Single substitutions in a nanobody designed against nuclear transport factor 2

The target was nuclear transport factor 2 from Oligohymenophorea.

Target sequence: MNPAQTIAQQFLQQYYQTLMTNKMGLIQFYTDASHMTYGGQQHDGLKQINEKLESLAFQKIVYKIDDMDVQPGALENSLFIFVTGQLQMDDAETYKFSQSFQILPNGQGGLYVHNDIFRLVY

Starting nanobody, numbered sequentially along the chain: QLQLVESGGGLVQAGGSLRLSCTASGSAFGMGWFRQGPGKEREFVASIFIEDGSTYYADSVKGRFTISRDNAKNTLYLQMNSLKSEDTAVYYCAAYDGLVANEGNTHWGKGTRVTVSS

In silico complex, binder last:
Amino acid sequence: MNPAQTIAQQFLQQYYQTLMTNKMGLIQFYTDASHMTYGGQQHDGLKQINEKLESLAFQKIVYKIDDMDVQPGALENSLFIFVTGQLQMDDAETYKFSQSFQILPNGQGGLYVHNDIFRLVY
Amino acid sequence: QLQLVESGGGLVQAGGSLRLSCTASGSAFGMGWFRQGPGKEREFVASIFIEDGSTYYADSVKGRFTISRDNAKNTLYLQMNSLKSEDTAVYYCAAYDGLVANEGNTHWGKGTRVTVSS
């Protein structure tokens, strides 16, 4: 498995594990330079992203990744990641989703989410 | 608690080489080197993620420094070549709990001093 695919798999594991166990902990993946589009609505920077995460009113979420695509980005050590999968919030119906990430170096030896686009797929 | 012990610092002439070592008492998701020069904030130098071996370098050290790890010895290395006076700093080993290697999720060693003379 090439390095880009390995990092993307580790990122997705860490991201969705955090979503399942500590939703508000997701904020650590973002910076003030981050952009989140959630169901067509834009949330830019830590304050708006934090408010959006707070607004998601589930107590339990379960997810399953169906497919993952990854490409190296134009910037050194950057990645584009595209995910399709399924999720269930609380005991509601299972929904299909897609999610795209651009991951960039954070200047501290790690990575951060620069772009995040999430949509449920009906 | 994870313990990190650096070694290998010292005095070296400009253009010379030095190899730093850091022995860890436990496992981490990734490890790296930071440095703090006189009157400066601590800055990133290089990092490596343990499972896949991906490496990252600050622009100021690319092509001159090489980070590596000996899994059997649980030891992180920094090979520093073509040293410049600007590389003078205390070098700190760091261990990360995940891909987001920021100040809040990083464990630090005590540091080892590198002095590059003209």

All structures and binding effects described here were predicted by a model, and experiments might show otherwise.

In the first trial, serine in place of the binder's Asp52 appeared highly beneficial to predicted binding. The aspartate had rested against Thr6 and Ile7 in the target's N-terminal helix. Serine kept those contacts and added target Pro3, while the neighbouring binder residue Glu51 gained contact with Thr6. A small, neutral side chain probably suited this largely nonpolar patch better than a carboxylate, which is costly to withdraw from water. The variant became the parent sequence, on which further substitutions were made.

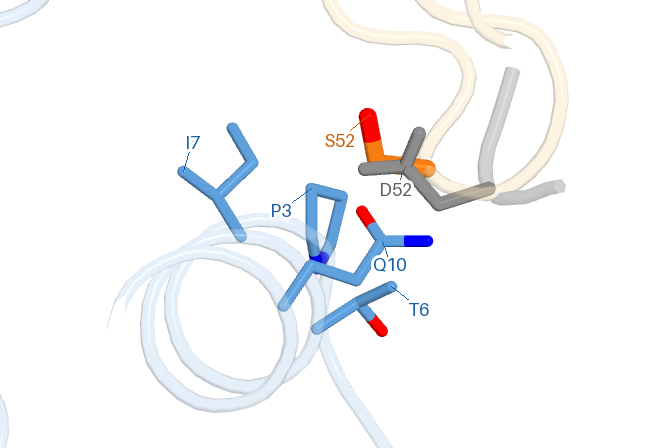
Serine in place of binder Asp52 beside target Pro3, Thr6, Ile7 and Gln10, with the old side chain in gray, the new one in orange and target residues in blue. Here and below, any dashes link polar atoms that lie close in one sampled model; the text follows the consensus of the predictions, so the two can differ.

With threonine in place of binder Gly98, the computed affinity roughly equalled that of the parent sequence. Both residues only grazed target Gln14, so the added side chain apparently had little to engage. Binder Phe49 gained contact with target Gly110 without evident benefit, and glycine was retained.

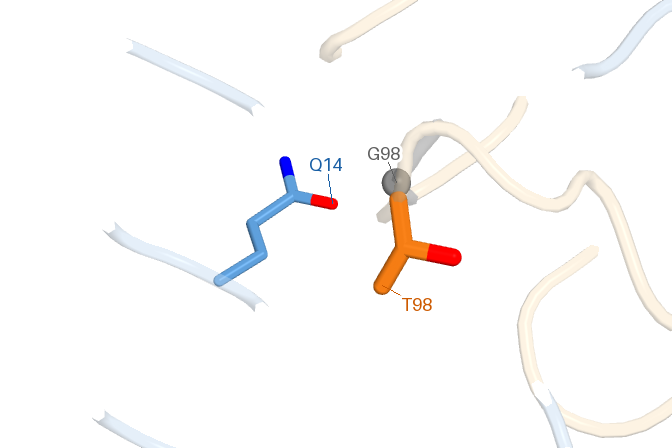
Threonine in place of binder Gly98, near target Gln14.

The variant with phenylalanine in place of binder Leu99 was predicted to bind the target less well. Leucine had lain against target Gln10, Phe11, Gln14 and Leu111, with its backbone hydrogen-bonded to Gln14 and to the backbone of Leu111. Phenylalanine preserved all of this and also reached target Ile7, while binder Phe29 met Gln14. The contacts alone did not explain the decline, although a rigid ring may have fitted the site less comfortably than an aliphatic chain. The substitution was dropped.

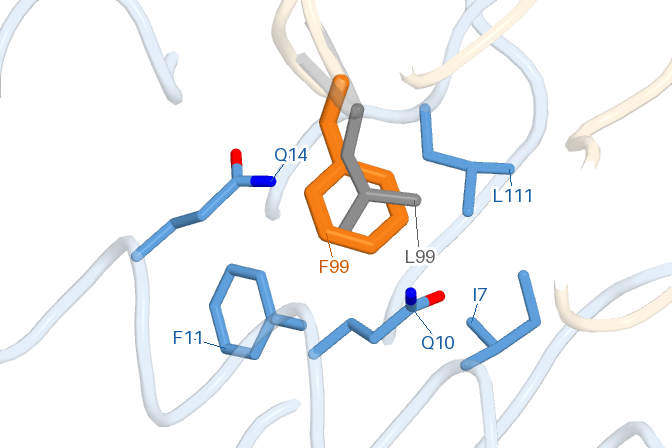
Phenylalanine in place of binder Leu99, among target Ile7, Gln10, Phe11, Gln14 and Leu111.

Against the parent sequence, threonine in place of binder Phe29 was predicted to leave binding essentially unchanged. The ring had leaned on target Gln10, whereas threonine only brushed Gln10 and Gln14, and binder Phe49 lost contact with target Ile7. This tolerance suggested that the ring contributed little. The parent sequence was kept.

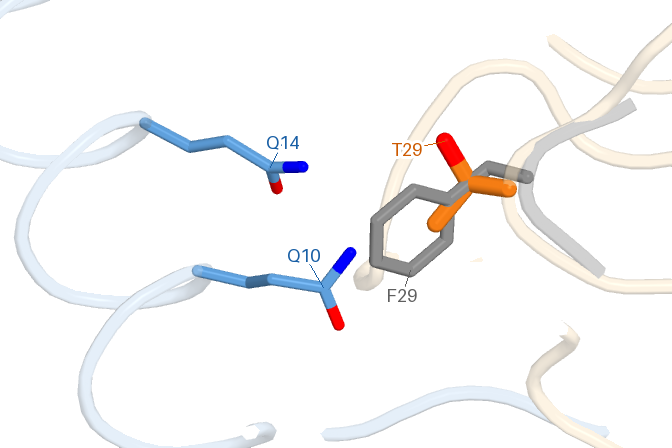
Threonine in place of binder Phe29, beside target Gln10 and Gln14.

Between the parent sequence and a variant with tyrosine in place of binder Thr55, the model favored neither. Tyrosine, like threonine, made only marginal contact with target Asn77, suggesting that its extra bulk lay outside the interface. Binder Phe49 again picked up target Gly110, but the substitution was not carried forward.

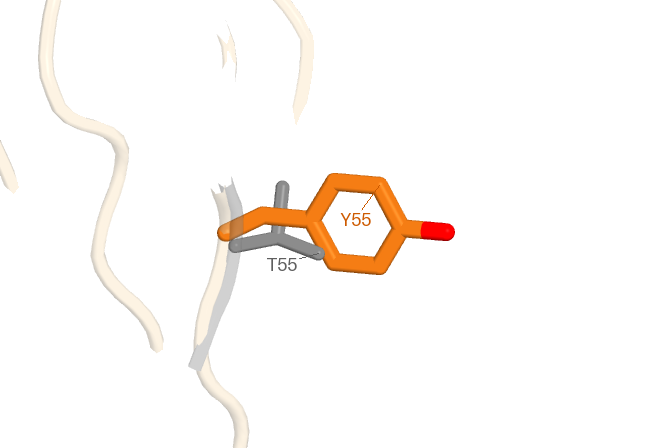
Tyrosine in place of binder Thr55, with no target residue near enough to be drawn.

In the sixth trial, isoleucine in place of binder Leu99 appeared beneficial to modelled binding. It retained the contacts with target Phe11, Gln14 and Leu111, along with the backbone hydrogen bonds, but gave up Gln10. Binder Phe49 gained target Gly110, a contact already seen in neutral variants and so unlikely to explain the improvement alone. Isoleucine is as large and hydrophobic as leucine but branches nearer the backbone, which may have improved the fit or steadied the hydrogen-bonded main chain. Ile99 joined Ser52 in the parent sequence.

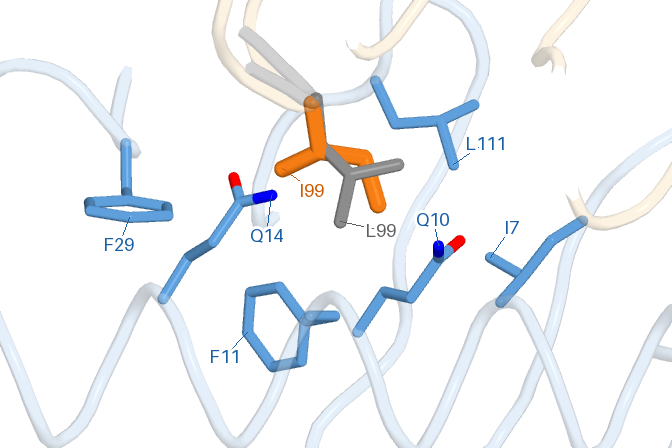
Isoleucine in place of binder Leu99, among target Ile7, Gln10, Phe11, Gln14, Phe29 and Leu111.

The predicted affinity with leucine in place of binder Ser52 fell far below that of the parent sequence. Serine had fitted against target Pro3, Thr6 and Ile7, but the leucine variant could not be placed reliably on the target, leaving its contacts unknown. Since both charged aspartate and nonpolar leucine fared much worse than serine, limited room beside the helix was a plausible common cause. Serine stayed.

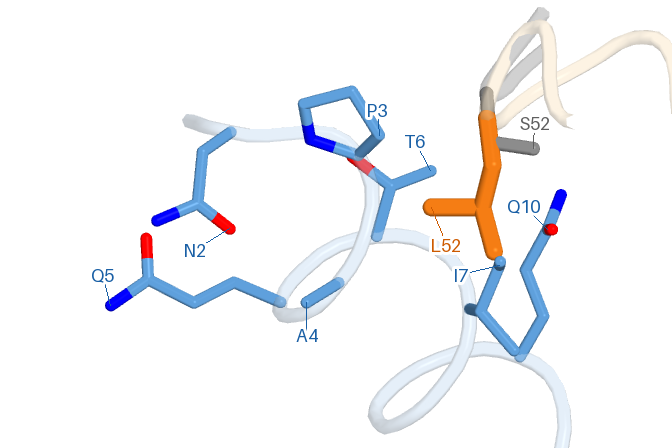
Leucine in place of binder Ser52, with the variant overlaid on the parent sequence's pose beside target Asn2 through Ile7 and Gln10.

The variant carrying tyrosine in place of binder Ile99 bound less well in the model. Tyrosine kept the backbone hydrogen bonds, reached target Ile7 and Gln10, and formed a hydrogen bond to Gln10, but no longer rested against Gln14. Elsewhere, binder Phe49 lost target Ile7 and Leu111 while gaining Gly109, and binder Ser52 lost target Pro3. As with phenylalanine, an aromatic ring seemed a poor fit, here perhaps making its contacts at the expense of its neighbours. Isoleucine was retained.

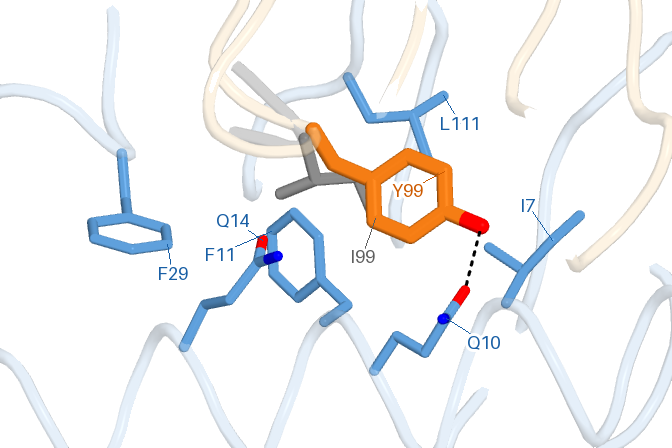
Tyrosine in place of binder Ile99, among target Ile7, Gln10, Phe11, Gln14, Phe29 and Leu111.

Relative to the parent sequence, phenylalanine in place of binder Tyr96 was predicted to make the nanobody a better binder. The tyrosine had formed a hydrogen bond to the backbone of target Gly109, whereas phenylalanine, lacking the hydroxyl, scarcely reached that residue. The contacts therefore did not account for the gain. One possibility was that the bond had not repaid the cost of stripping water from the hydroxyl. Phe96 was carried forward.

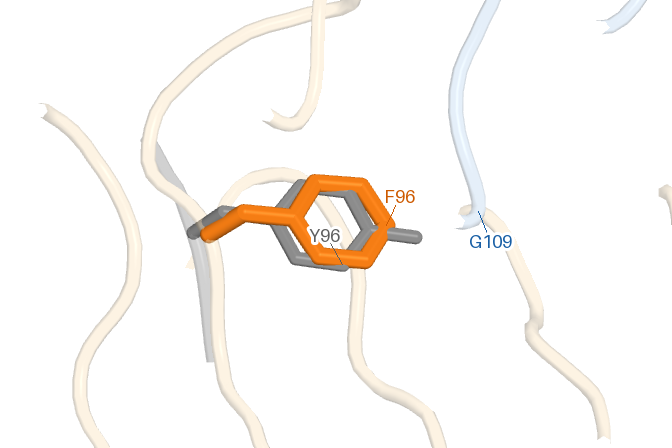
Phenylalanine in place of binder Tyr96, near target Gly109.

Of the parent sequence and a variant with tyrosine in place of binder Phe29, the better predicted binder was the parent, which was kept. Tyrosine maintained the contact with target Gln10 and added a hydrogen bond to it, so the decline had no obvious structural cause. Gln10 already had a partner in binder Glu51, and the new hydroxyl may have been an unfavorable addition to that arrangement.

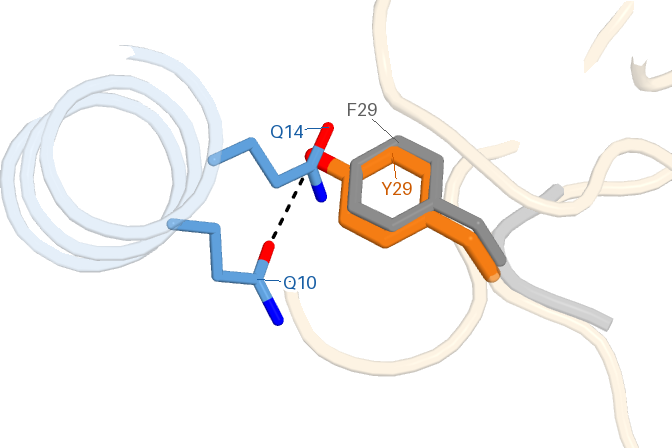
Tyrosine in place of binder Phe29, beside target Gln10 and Gln14.

In the eleventh trial, leucine in place of binder Glu51 appeared severely detrimental to predicted binding. Leucine still lay against target Thr6 and Gln10 but could not reproduce the glutamate's hydrogen bond to Gln10. A new contact between binder Ile99 and target Phe29 did not compensate. This polar part of the helix seemed to need a hydrogen-bonding partner, and glutamate was retained.

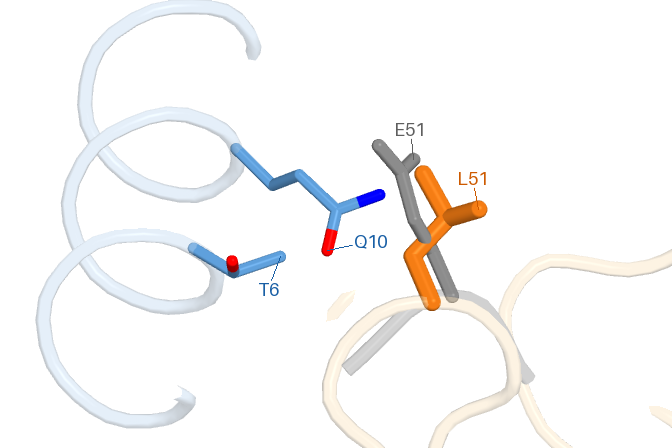
Leucine in place of binder Glu51, beside target Thr6 and Gln10.

The computed affinity conferred by asparagine in place of binder Gly98 was about level with that of the parent sequence. Like glycine and threonine, asparagine only skimmed target Gln14, and its amide found no hydrogen bond across the interface. Glycine again remained.

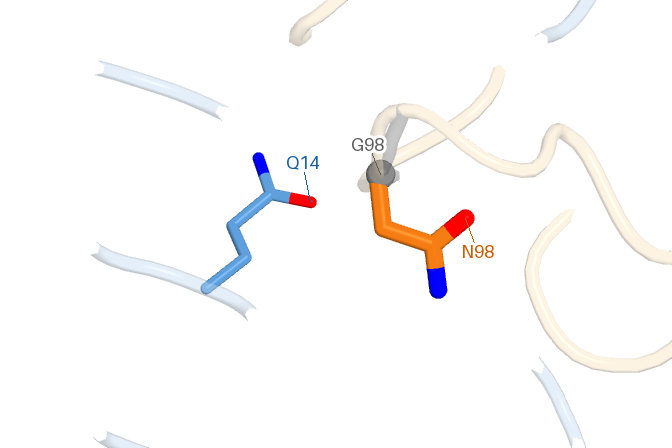
Asparagine in place of binder Gly98, near target Gln14.

With threonine in place of binder Ile99, the nanobody was expected to bind far worse. Isoleucine had engaged target Phe11, Gln14 and Leu111, whereas the variant yielded no dependable model of the complex. Threonine shares isoleucine's branching near the backbone but is smaller and polar, which suggested that the site also required sufficient hydrophobic bulk. The substitution was discarded.

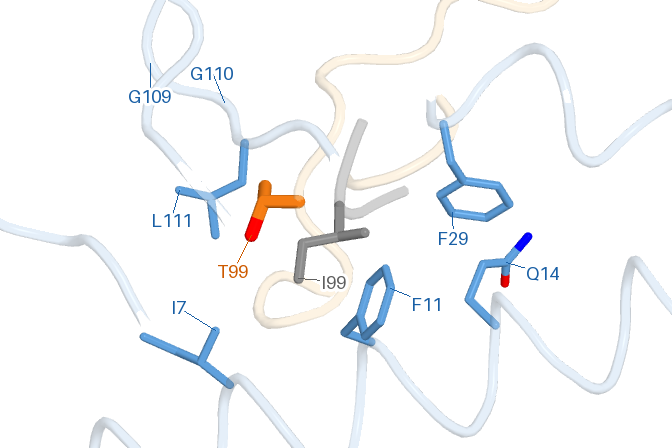
Threonine in place of binder Ile99, shown with target residues including Phe11, Gln14, Phe29 and Leu111.

Against the parent sequence, glutamine in place of binder Val100 was predicted to leave binding much the same. Valine had contacted target Gln28 and Phe29. Glutamine kept only the latter but gained a backbone hydrogen bond to target Asn106, and binder Ile99 also reached target Phe29. The gains and the loss may have cancelled, and valine was kept.

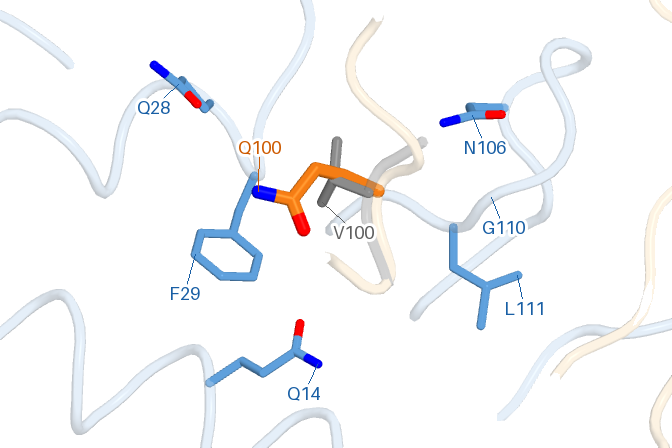
Glutamine in place of binder Val100, with target residues including Gln28, Phe29 and Asn106.

Between the parent sequence and a variant with tryptophan in place of binder Tyr56, the stronger modelled binder was the parent. Tyrosine had nestled against target Asn77, Pro105 and Leu111, and tryptophan kept these contacts while extending to Ile7. No lost contact explained the result, though the larger ring may have been harder to accommodate. Tyrosine stayed.

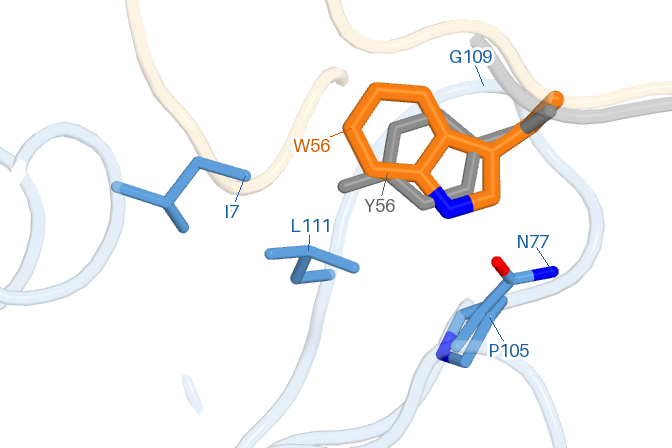
Tryptophan in place of binder Tyr56, among target Ile7, Asn77, Pro105, Gly109 and Leu111.

In the sixteenth trial, tyrosine in place of binder Ser54 appeared detrimental to computed binding. Serine had made only glancing contact with target Pro3 and Ile7. Tyrosine spread across Pro3, Ala4, Ile7, Asn77 and Leu79 and hydrogen-bonded to the Asn77 backbone, while binder Phe96 closed on target Gly109. This broader footprint left the decline unexplained, unless fitting a ring between the helix and the Asn77 loop introduced strain. The substitution was not adopted.

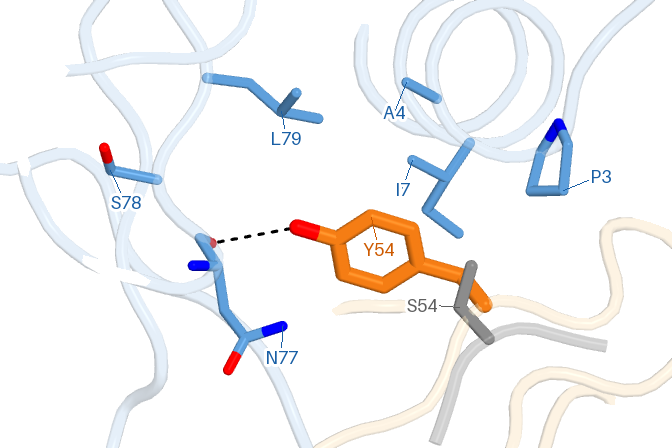
Tyrosine in place of binder Ser54, among target Pro3, Ala4, Ile7, Asn77, Ser78 and Leu79.

The best design overall combined Ser52, Phe96 and Ile99. It was predicted to bind far better than the starting nanobody, and its interface was modelled with confidence.

Final sequence: QLQLVESGGGLVQAGGSLRLSCTASGSAFGMGWFRQGPGKEREFVASIFIESGSTYYADSVKGRFTISRDNAKNTLYLQMNSLKSEDTAVYYCAAFDGIVANEGNTHWGKGTRVTVSS

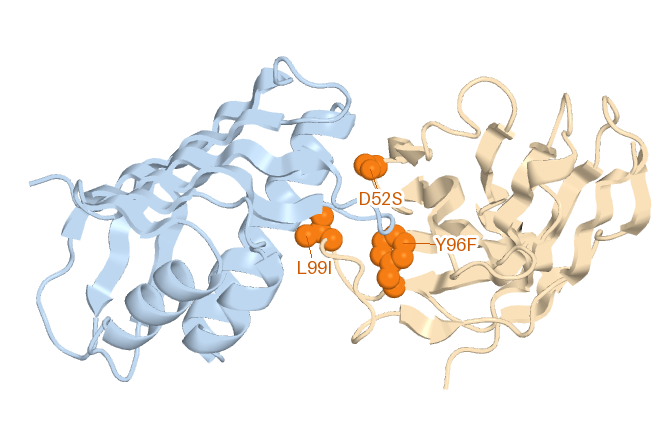
The whole final complex, with the target in pale blue, the binder in pale orange and the side chains that differ from the start as orange spheres.

Taken together, the predictions favored a binder that covered the target's N-terminal helix and the segment from Pro105 to Leu111. Binder positions 51, 52 and 99 were the most sensitive of those varied. Position 51 called for a hydrogen-bonding partner for target Gln10, supplied by glutamate, and position 52 for a small, neutral residue against target Pro3, Thr6 and Ile7. Position 99 suited an aliphatic side chain, preferably isoleucine, against target Phe11 and Leu111. Phenylalanine was preferred to tyrosine at binder positions 29 and 96, while positions 55, 98 and 100 tolerated the substitutions tried.

Other parts of the interface were never varied, so their preferences remained untested. Binder Phe34, Phe44 and Phe49 lined the target loop from Gly107 to Gly110, binder Ser47 hydrogen-bonded to the backbone of target Gly109, and binder Lys62 formed a salt bridge with target Glu76.

The predictions argued against a nonpolar replacement for Glu51, larger residues at binder position 52, a small polar residue at 99, and added aromatic bulk at 54, 56 or 99. Side chains matched to their site in size and polarity were favored over those that simply touched more of the target.